# Reading a minibinder's interface with methylated-DNA--[protein]-cysteine S-methyltransferase

The target, methylated-DNA--[protein]-cysteine S-methyltransferase: MNLKGTKFQIKVWNYLKKIPKGEIRTYLQVAKAIGKPKAHRAVANAIGKNPYAPKIPCHRVIRSDGGLGGYSGRGGIKTKLRLLRSEKVNI

The starting minibinder, 73 residues long: QNLMDRLSGKDRRRFERLGRKYFRKYKKQNPGKSDDDIYYMAGRKMKRILLRELGMNVQLRSVIAALVDVVSQ

Structure prediction before any mutation:
Amino acid sequence: MNLKGTKFQIKVWNYLKKIPKGEIRTYLQVAKAIGKPKAHRAVANAIGKNPYAPKIPCHRVIRSDGGLGGYSGRGGIKTKLRLLRSEKVNI
Amino acid sequence: QNLMDRLSGKDRRRFERLGRKYFRKYKKQNPGKSDDDIYYMAGRKMKRILLRELGMNVQLRSVIAALVDVVSQ
Repeated sequence: MNLKGTKFQIKVWNYLKKIPKGEIRTYLQVAKAIGKPKAHRAVANAIGKNPYAPKIPCHRVIRSDGGLGGYSGRGGIKTKLRLLRSEKVNI
Repeated sequence: QNLMDRLSGKDRRRFERLGRKYFRKYKKQNPGKSDDDIYYMAGRKMKRILLRELGMNVQLRSVIAALVDVVSQ
């Protein structure tokens, strides 16, 4: 699958592909994992611009304080919640 | 177990009423913010209410999930 985006976006999206079904990460964890621990806002922006949802599973990323964040795919946060529930994430 | 199943009929109806109230209030007060941000703001308020009034310390994501279910009906 050829991802189209900035170098930074593609780096973020490639990491998201590795998050297993039924697991979640925080935006901070994603930033740390890609070697940019201070870039959590930029990571959130890149995740929000993911045009490959849900194949690239941006719905599996939430806030460190427990907030769900958003979902850029069709249906917004309602779809995010449905996807997480279908994947047996404990909500 | 989702939050709404844990609430009694009276407490559930109060959560639904207050949840809609705070969502609408924050949406009106923040016209430039996404619904996702409004759910976050209302969720934090409702989490505080659940703790203060019912002694329930519910995870924020569970409160927000319940709020999304209530508001999107």

The site centres on a glycine-rich target loop running from I62 to G70, with loop residues I24, N90 and I91 nearby. Beside it, a target helix presents I77, K78, L81 and R85. The binder meets this surface with its helices 2 and 3.

Every structure and effect described here is computed, and none has experimental confirmation. Each design is compared with the parent, meaning the best design up to that point.

## The rim of the glycine-rich loop

Is D36W predicted to be favourable or unfavourable for binding?

Result: Strongly unfavourable. In the parent, binder D36 on helix 2 rests against target G70 and hydrogen-bonds to the backbone of Y71. With tryptophan, the model cannot place the binder reliably. A large ring probably finds little room so close to the target's main chain.

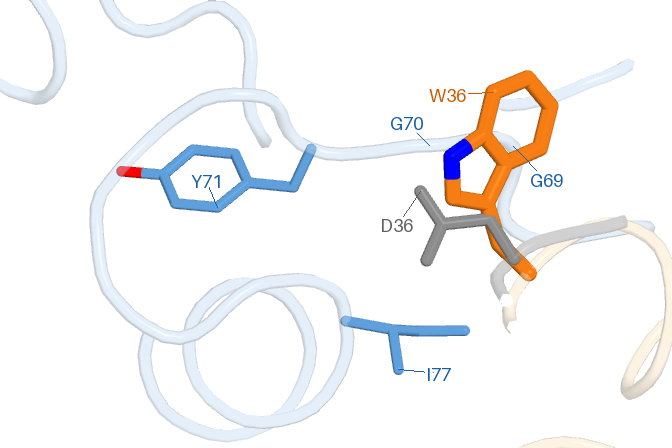
D36W near target G69, G70, Y71 and I77, with the old side chain in gray, the new one in orange and target residues in blue. These views use one predicted model apiece and draw its polar contacts as dashes; the discussion ignores those that don't recur across predictions.

What is the predicted binding outcome of D36Y+L60W+S62D?

Result: A large reduction, and no dependable bound arrangement. Binder L60 on helix 3 normally lies against target G66 and G67, while binder S62 only grazes target I91. Two bulky rings now replace residues that faced glycines. Crowding is plausible, but the three changes cannot be separated.

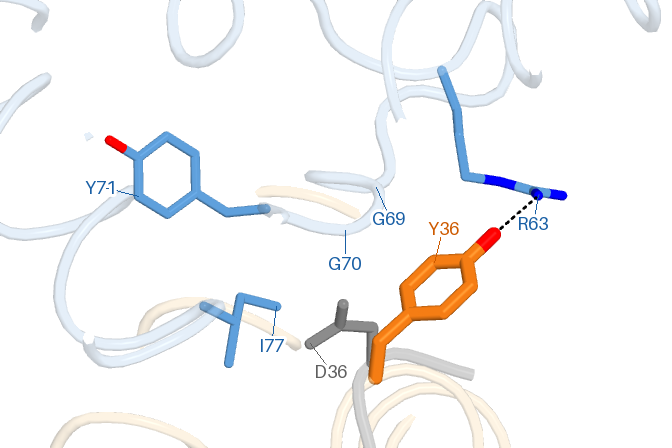
D36Y beside target R63, G69, G70, Y71 and I77.

True or false: D36S+R61K+D69R makes the binder weaker in the prediction.

Result: True, it becomes much weaker, and its position on the target is uncertain. Besides the contacts at 36, this design disturbs binder R61, which touches target L68 and hydrogen-bonds to the backbones of G66 and N90. It also reverses the charge of binder D69, the salt-bridge partner of target R85. Repulsion there is a reasonable suspect, though it is not tested alone.

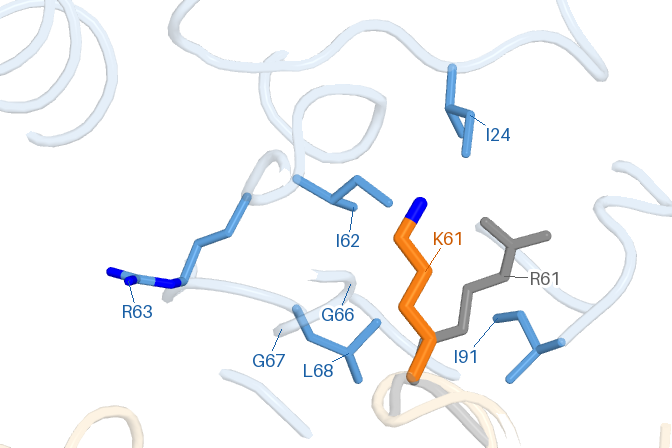
R61K, laid onto the parent's pose, among target I24, I62, G66, L68 and I91.

## Helix 3 along the loop and the target helix

How is predicted binding affected by L60I?

Result: It isn't, really. Isoleucine keeps the contact with target G66 but leaves G67. Binder R61 also loses its packing against target L68, and binder V68 its packing against target K78. A hydrophobic residue of the same size seems to serve about as well, and the parent stays.

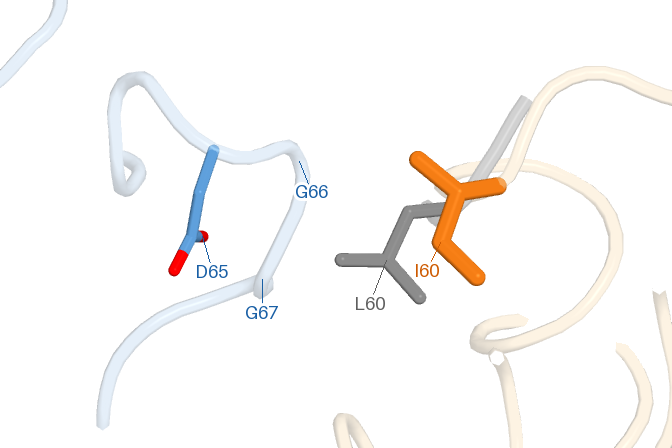
L60I next to target D65, G66 and G67.

How does Y39Q+I64V+V68E look for binding in the model?

Result: Very poor, with no credible complex emerging. All three positions make hydrophobic contacts in the parent: binder Y39 with target I77, binder I64 with target L68, and binder V68 with target I77, K78 and L81. Shrinking one and making the others polar or charged probably spoils this greasy patch, although no single change can be blamed.

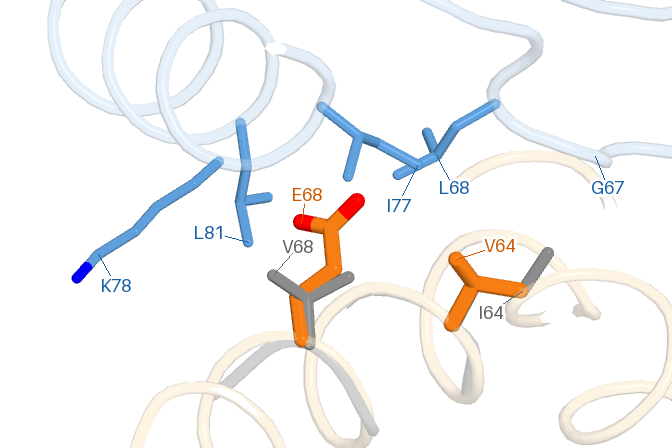
V68E and I64V, laid onto the parent's pose, near target L68, I77, K78 and L81.

Can you tell whether Y39R+L60Y+S62K improves or worsens predicted binding?

Result: It worsens it greatly, and the binder has no settled placement. A charge replaces the ring that met target I77, a ring replaces the leucine over target G66 and G67, and a lysine arrives near target I91. Any of these could contribute.

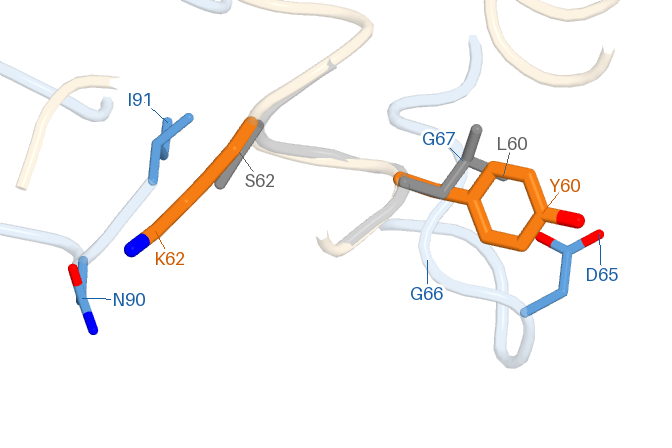
L60Y and S62K, laid onto the parent's pose, near target G66, G67, N90 and I91.

Is L60Q expected to be favourable or unfavourable for binding?

Result: Unfavourable. Glutamine touches target G66 and loses G67, just as isoleucine does, so the contacts alone do not explain the difference. The likely cause is polarity: an amide is costlier to shield from water than a hydrocarbon, and it gains no hydrogen bond here in return.

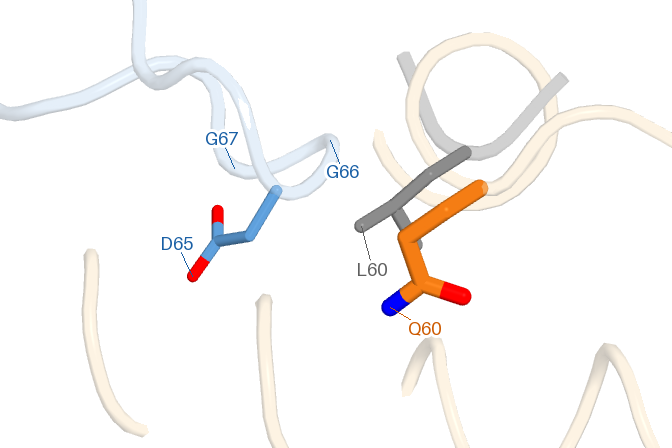
L60Q beside target D65, G66 and G67.

What is the computed binding outcome of D69W?

Result: A large reduction, leaving no trustworthy pose. Binder D69 pairs with R85 on the target helix, and tryptophan cannot form that salt bridge. The lost charge, the added bulk or both may be responsible.

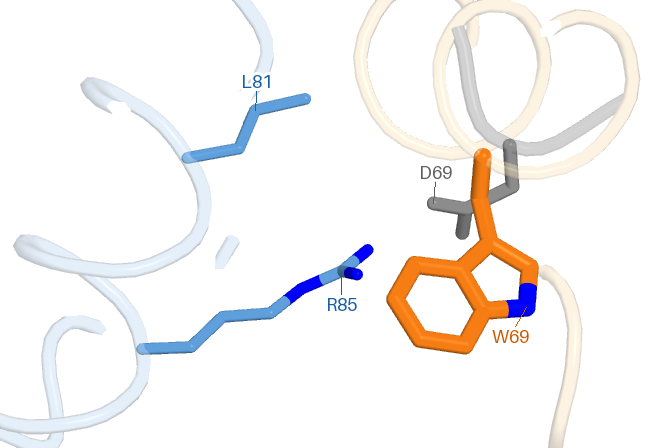
D69W facing target L81 and R85.

## The binder's N-terminal loop

True or false: N2T makes the binder weaker in the prediction.

Result: False, it becomes stronger, and this design is the new parent. Neither asparagine nor threonine at binder position 2 makes a lasting contact with the target, and binder R61 even loses its packing against target L68. The contacts do not account for the gain.

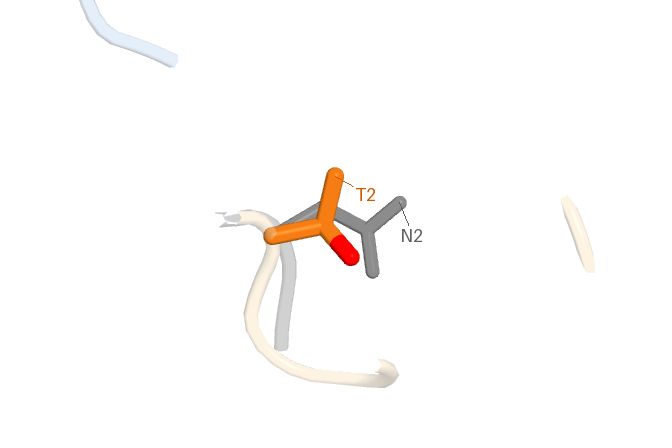
N2T, with no target residue close enough to be drawn.

## The target loop from R63 to G67

How is predicted binding affected by L60R?

Result: Very negatively. In the current parent, binder L60 lies against target D65, G66 and G67. One might expect arginine to pair with D65, yet the model finds no convincing complex. A long, charged side chain seems ill suited to lying on this turn.

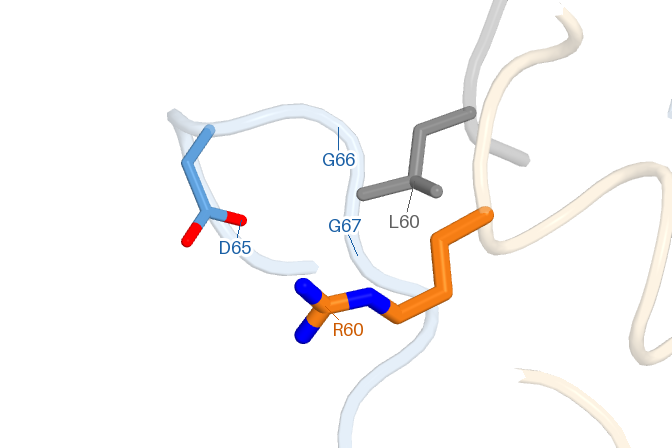
L60R near target D65, G66 and G67.

How does L60Y look for binding in the model?

Result: Very poor, and the pose is again unreliable. Here tyrosine alone replaces the leucine over target D65, G66 and G67. With isoleucine tolerated and glutamine, arginine and tyrosine all worse, binder position 60 appears to need a medium-sized aliphatic residue.

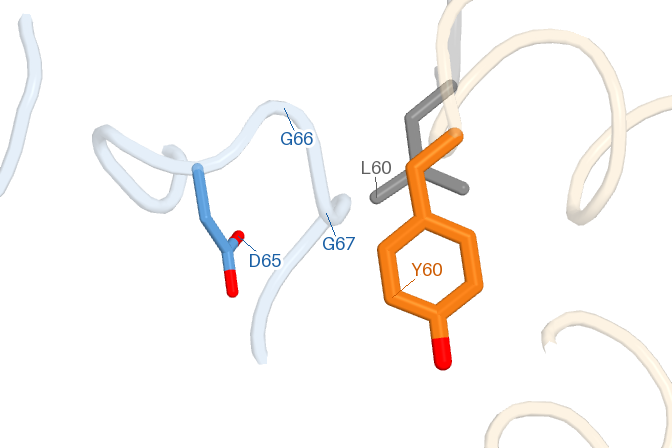
L60Y against target D65, G66 and G67.

Can you tell whether Y40D improves or worsens predicted binding?

Result: It improves it, and the change is carried forward. Binder Y40 on helix 2 hydrogen-bonds to target R63 and D65 and packs against both, as well as G67. The shorter aspartate merely brushes R63 and G67.

The gains appear elsewhere. Binder R44 forms a salt bridge with target D65, though it also approaches the like-charged R63, and binder D36 reaches target G76. Binder R61 loses a contact with target I91. Removing the ring may let R44 in, while the new negative charge may ease its closeness to R63.

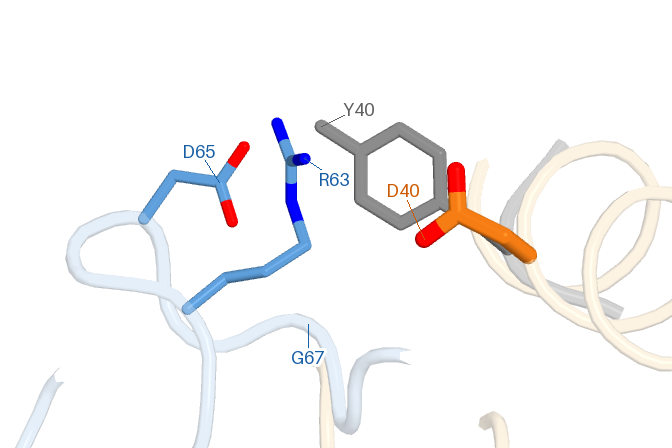
Y40D beside target R63, D65 and G67.

## Helices 2 and 3 across the site

Is D36P+R61Y+I64S predicted to be favourable or unfavourable for binding?

Result: Favourable, and all three changes enter the parent. Binder R61 packed only against target L68, whereas Y61 packs against I24, I62, L68 and I91 and keeps the backbone hydrogen bond to G66. An aromatic ring suits such a hydrophobic cluster. Binder S64 still touches target L68. Binder P36 keeps contact with target G70 and I77, giving up G76 and the aspartate's hydrogen bonds to the backbones of Y71 and I77.

Elsewhere, binder D37 and D40 gain salt bridges with target R63, and binder Q1 gains a backbone hydrogen bond to target N90. Binder V68 leaves target K78. The tyrosine is an appealing explanation, but the credit belongs to the set.

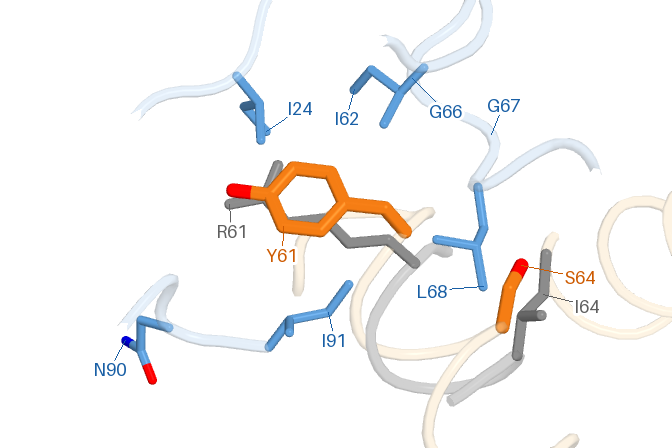
R61Y and I64S among target I24, I62, G66, L68 and I91.

What is the predicted binding outcome of Y39R+A65Q+S72N?

Result: A large reduction, with no well-defined complex. In the parent, binder Y39 meets target I77, the small binder A65 sits against target L81 and I91, and binder S72 hardly reaches target K78. Long polar side chains at 39 and 65 probably fit their hydrophobic neighbours badly, though neither is isolated.

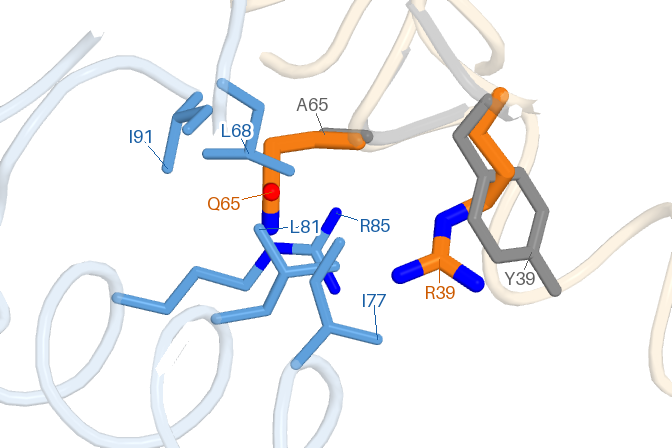
A65Q and Y39R, laid onto the parent's pose, near target I77, L81, R85 and I91.

True or false: Y39F+D40A+Y61K makes the binder weaker in the prediction.

Result: True, it becomes far weaker and cannot be placed with confidence. Binder D40 now pairs with target R63, packs against G67 and hydrogen-bonds to the backbones of L68 and G69, and alanine has no carboxylate for the polar contacts. Lysine at 61 brings a charge to the cluster that tyrosine covered. Phenylalanine keeps a ring to offer target I77, but its own effect is unknown.

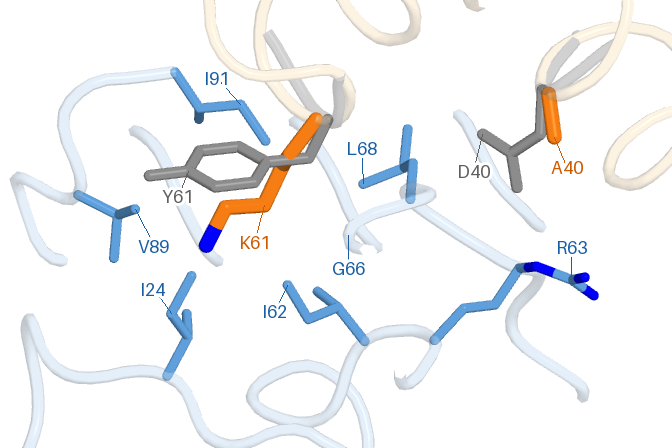
Y61K and D40A, laid onto the parent's pose, near target I24, I62, R63, L68 and I91.

How is predicted binding affected by D40H+S64V+V68L?

Result: Very negatively, although many contacts survive. Binder V64 still meets target L68, and binder L68 still meets target I77 and L81. Binder H40 packs along target G67 to G69 and keeps the hydrogen bonds to the backbone, but loses the salt bridge to R63.

Two more salt bridges go, from binder D37 to target R63 and from binder R44 to target D65, as does the contact of binder Y39 with target I77. Binder Y61 gains packing on target G66, and binder S72 a hydrogen bond to target K78. These apparently cannot replace the charge network, though all three changes may share in its loss.

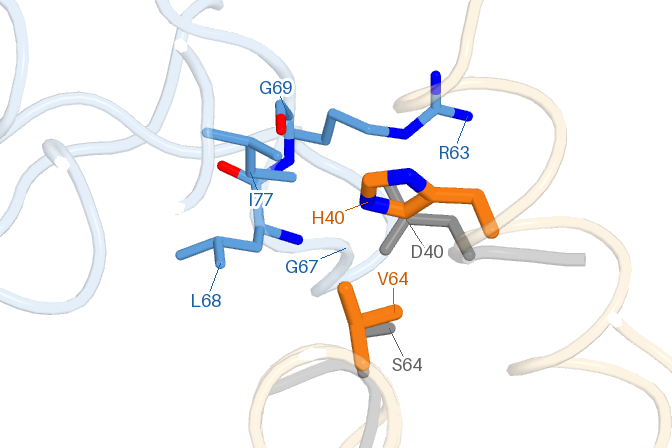
D40H and S64V near target R63, G67, L68, G69 and I77.

## What this target wants

The best design carries N2T+D36P+Y40D+R61Y+I64S. It has a confidently modelled interface and is predicted to bind far better than the start.

Its sequence is: QTLMDRLSGKDRRRFERLGRKYFRKYKKQNPGKSDPDIYDMAGRKMKRILLRELGMNVQLYSVSAALVDVVSQ

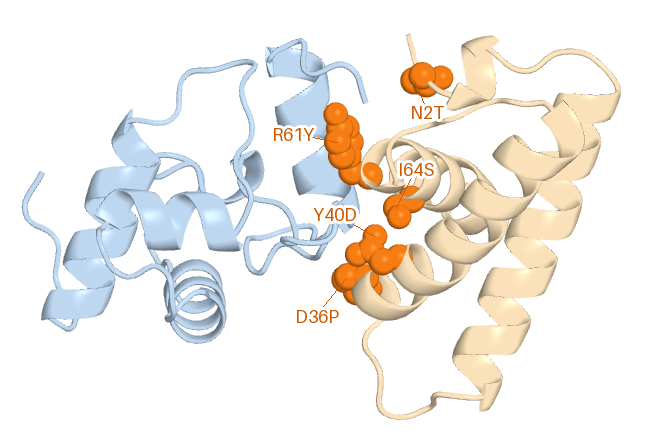
The final complex, with the target in pale blue, the binder in pale orange and the side chains that differ from the start as orange spheres.

The predictions favor matched charges: binder D37 and D40 against target R63, binder R44 against target D65, and binder D69 against target R85. They favor hydrophobic cover too, with binder Y61 on target I24, I62, L68 and I91, and binder Y39, A65 and V68 along target I77 and L81. Against the loop glycines, they favor a compact residue at binder 36 and leucine or isoleucine at 60. Serine suffices at 64, although the support for P36, Y61 and S64 is joint. Threonine at binder 2 helps for reasons the contacts do not reveal.

The predictions argue against large rings at binder 36, 60 and 69, and against polar or charged residues at 60. On the weaker evidence of combined changes, they also discourage polar replacements at 39, 65 and 68, lysine at 61, and giving up the acid at 40.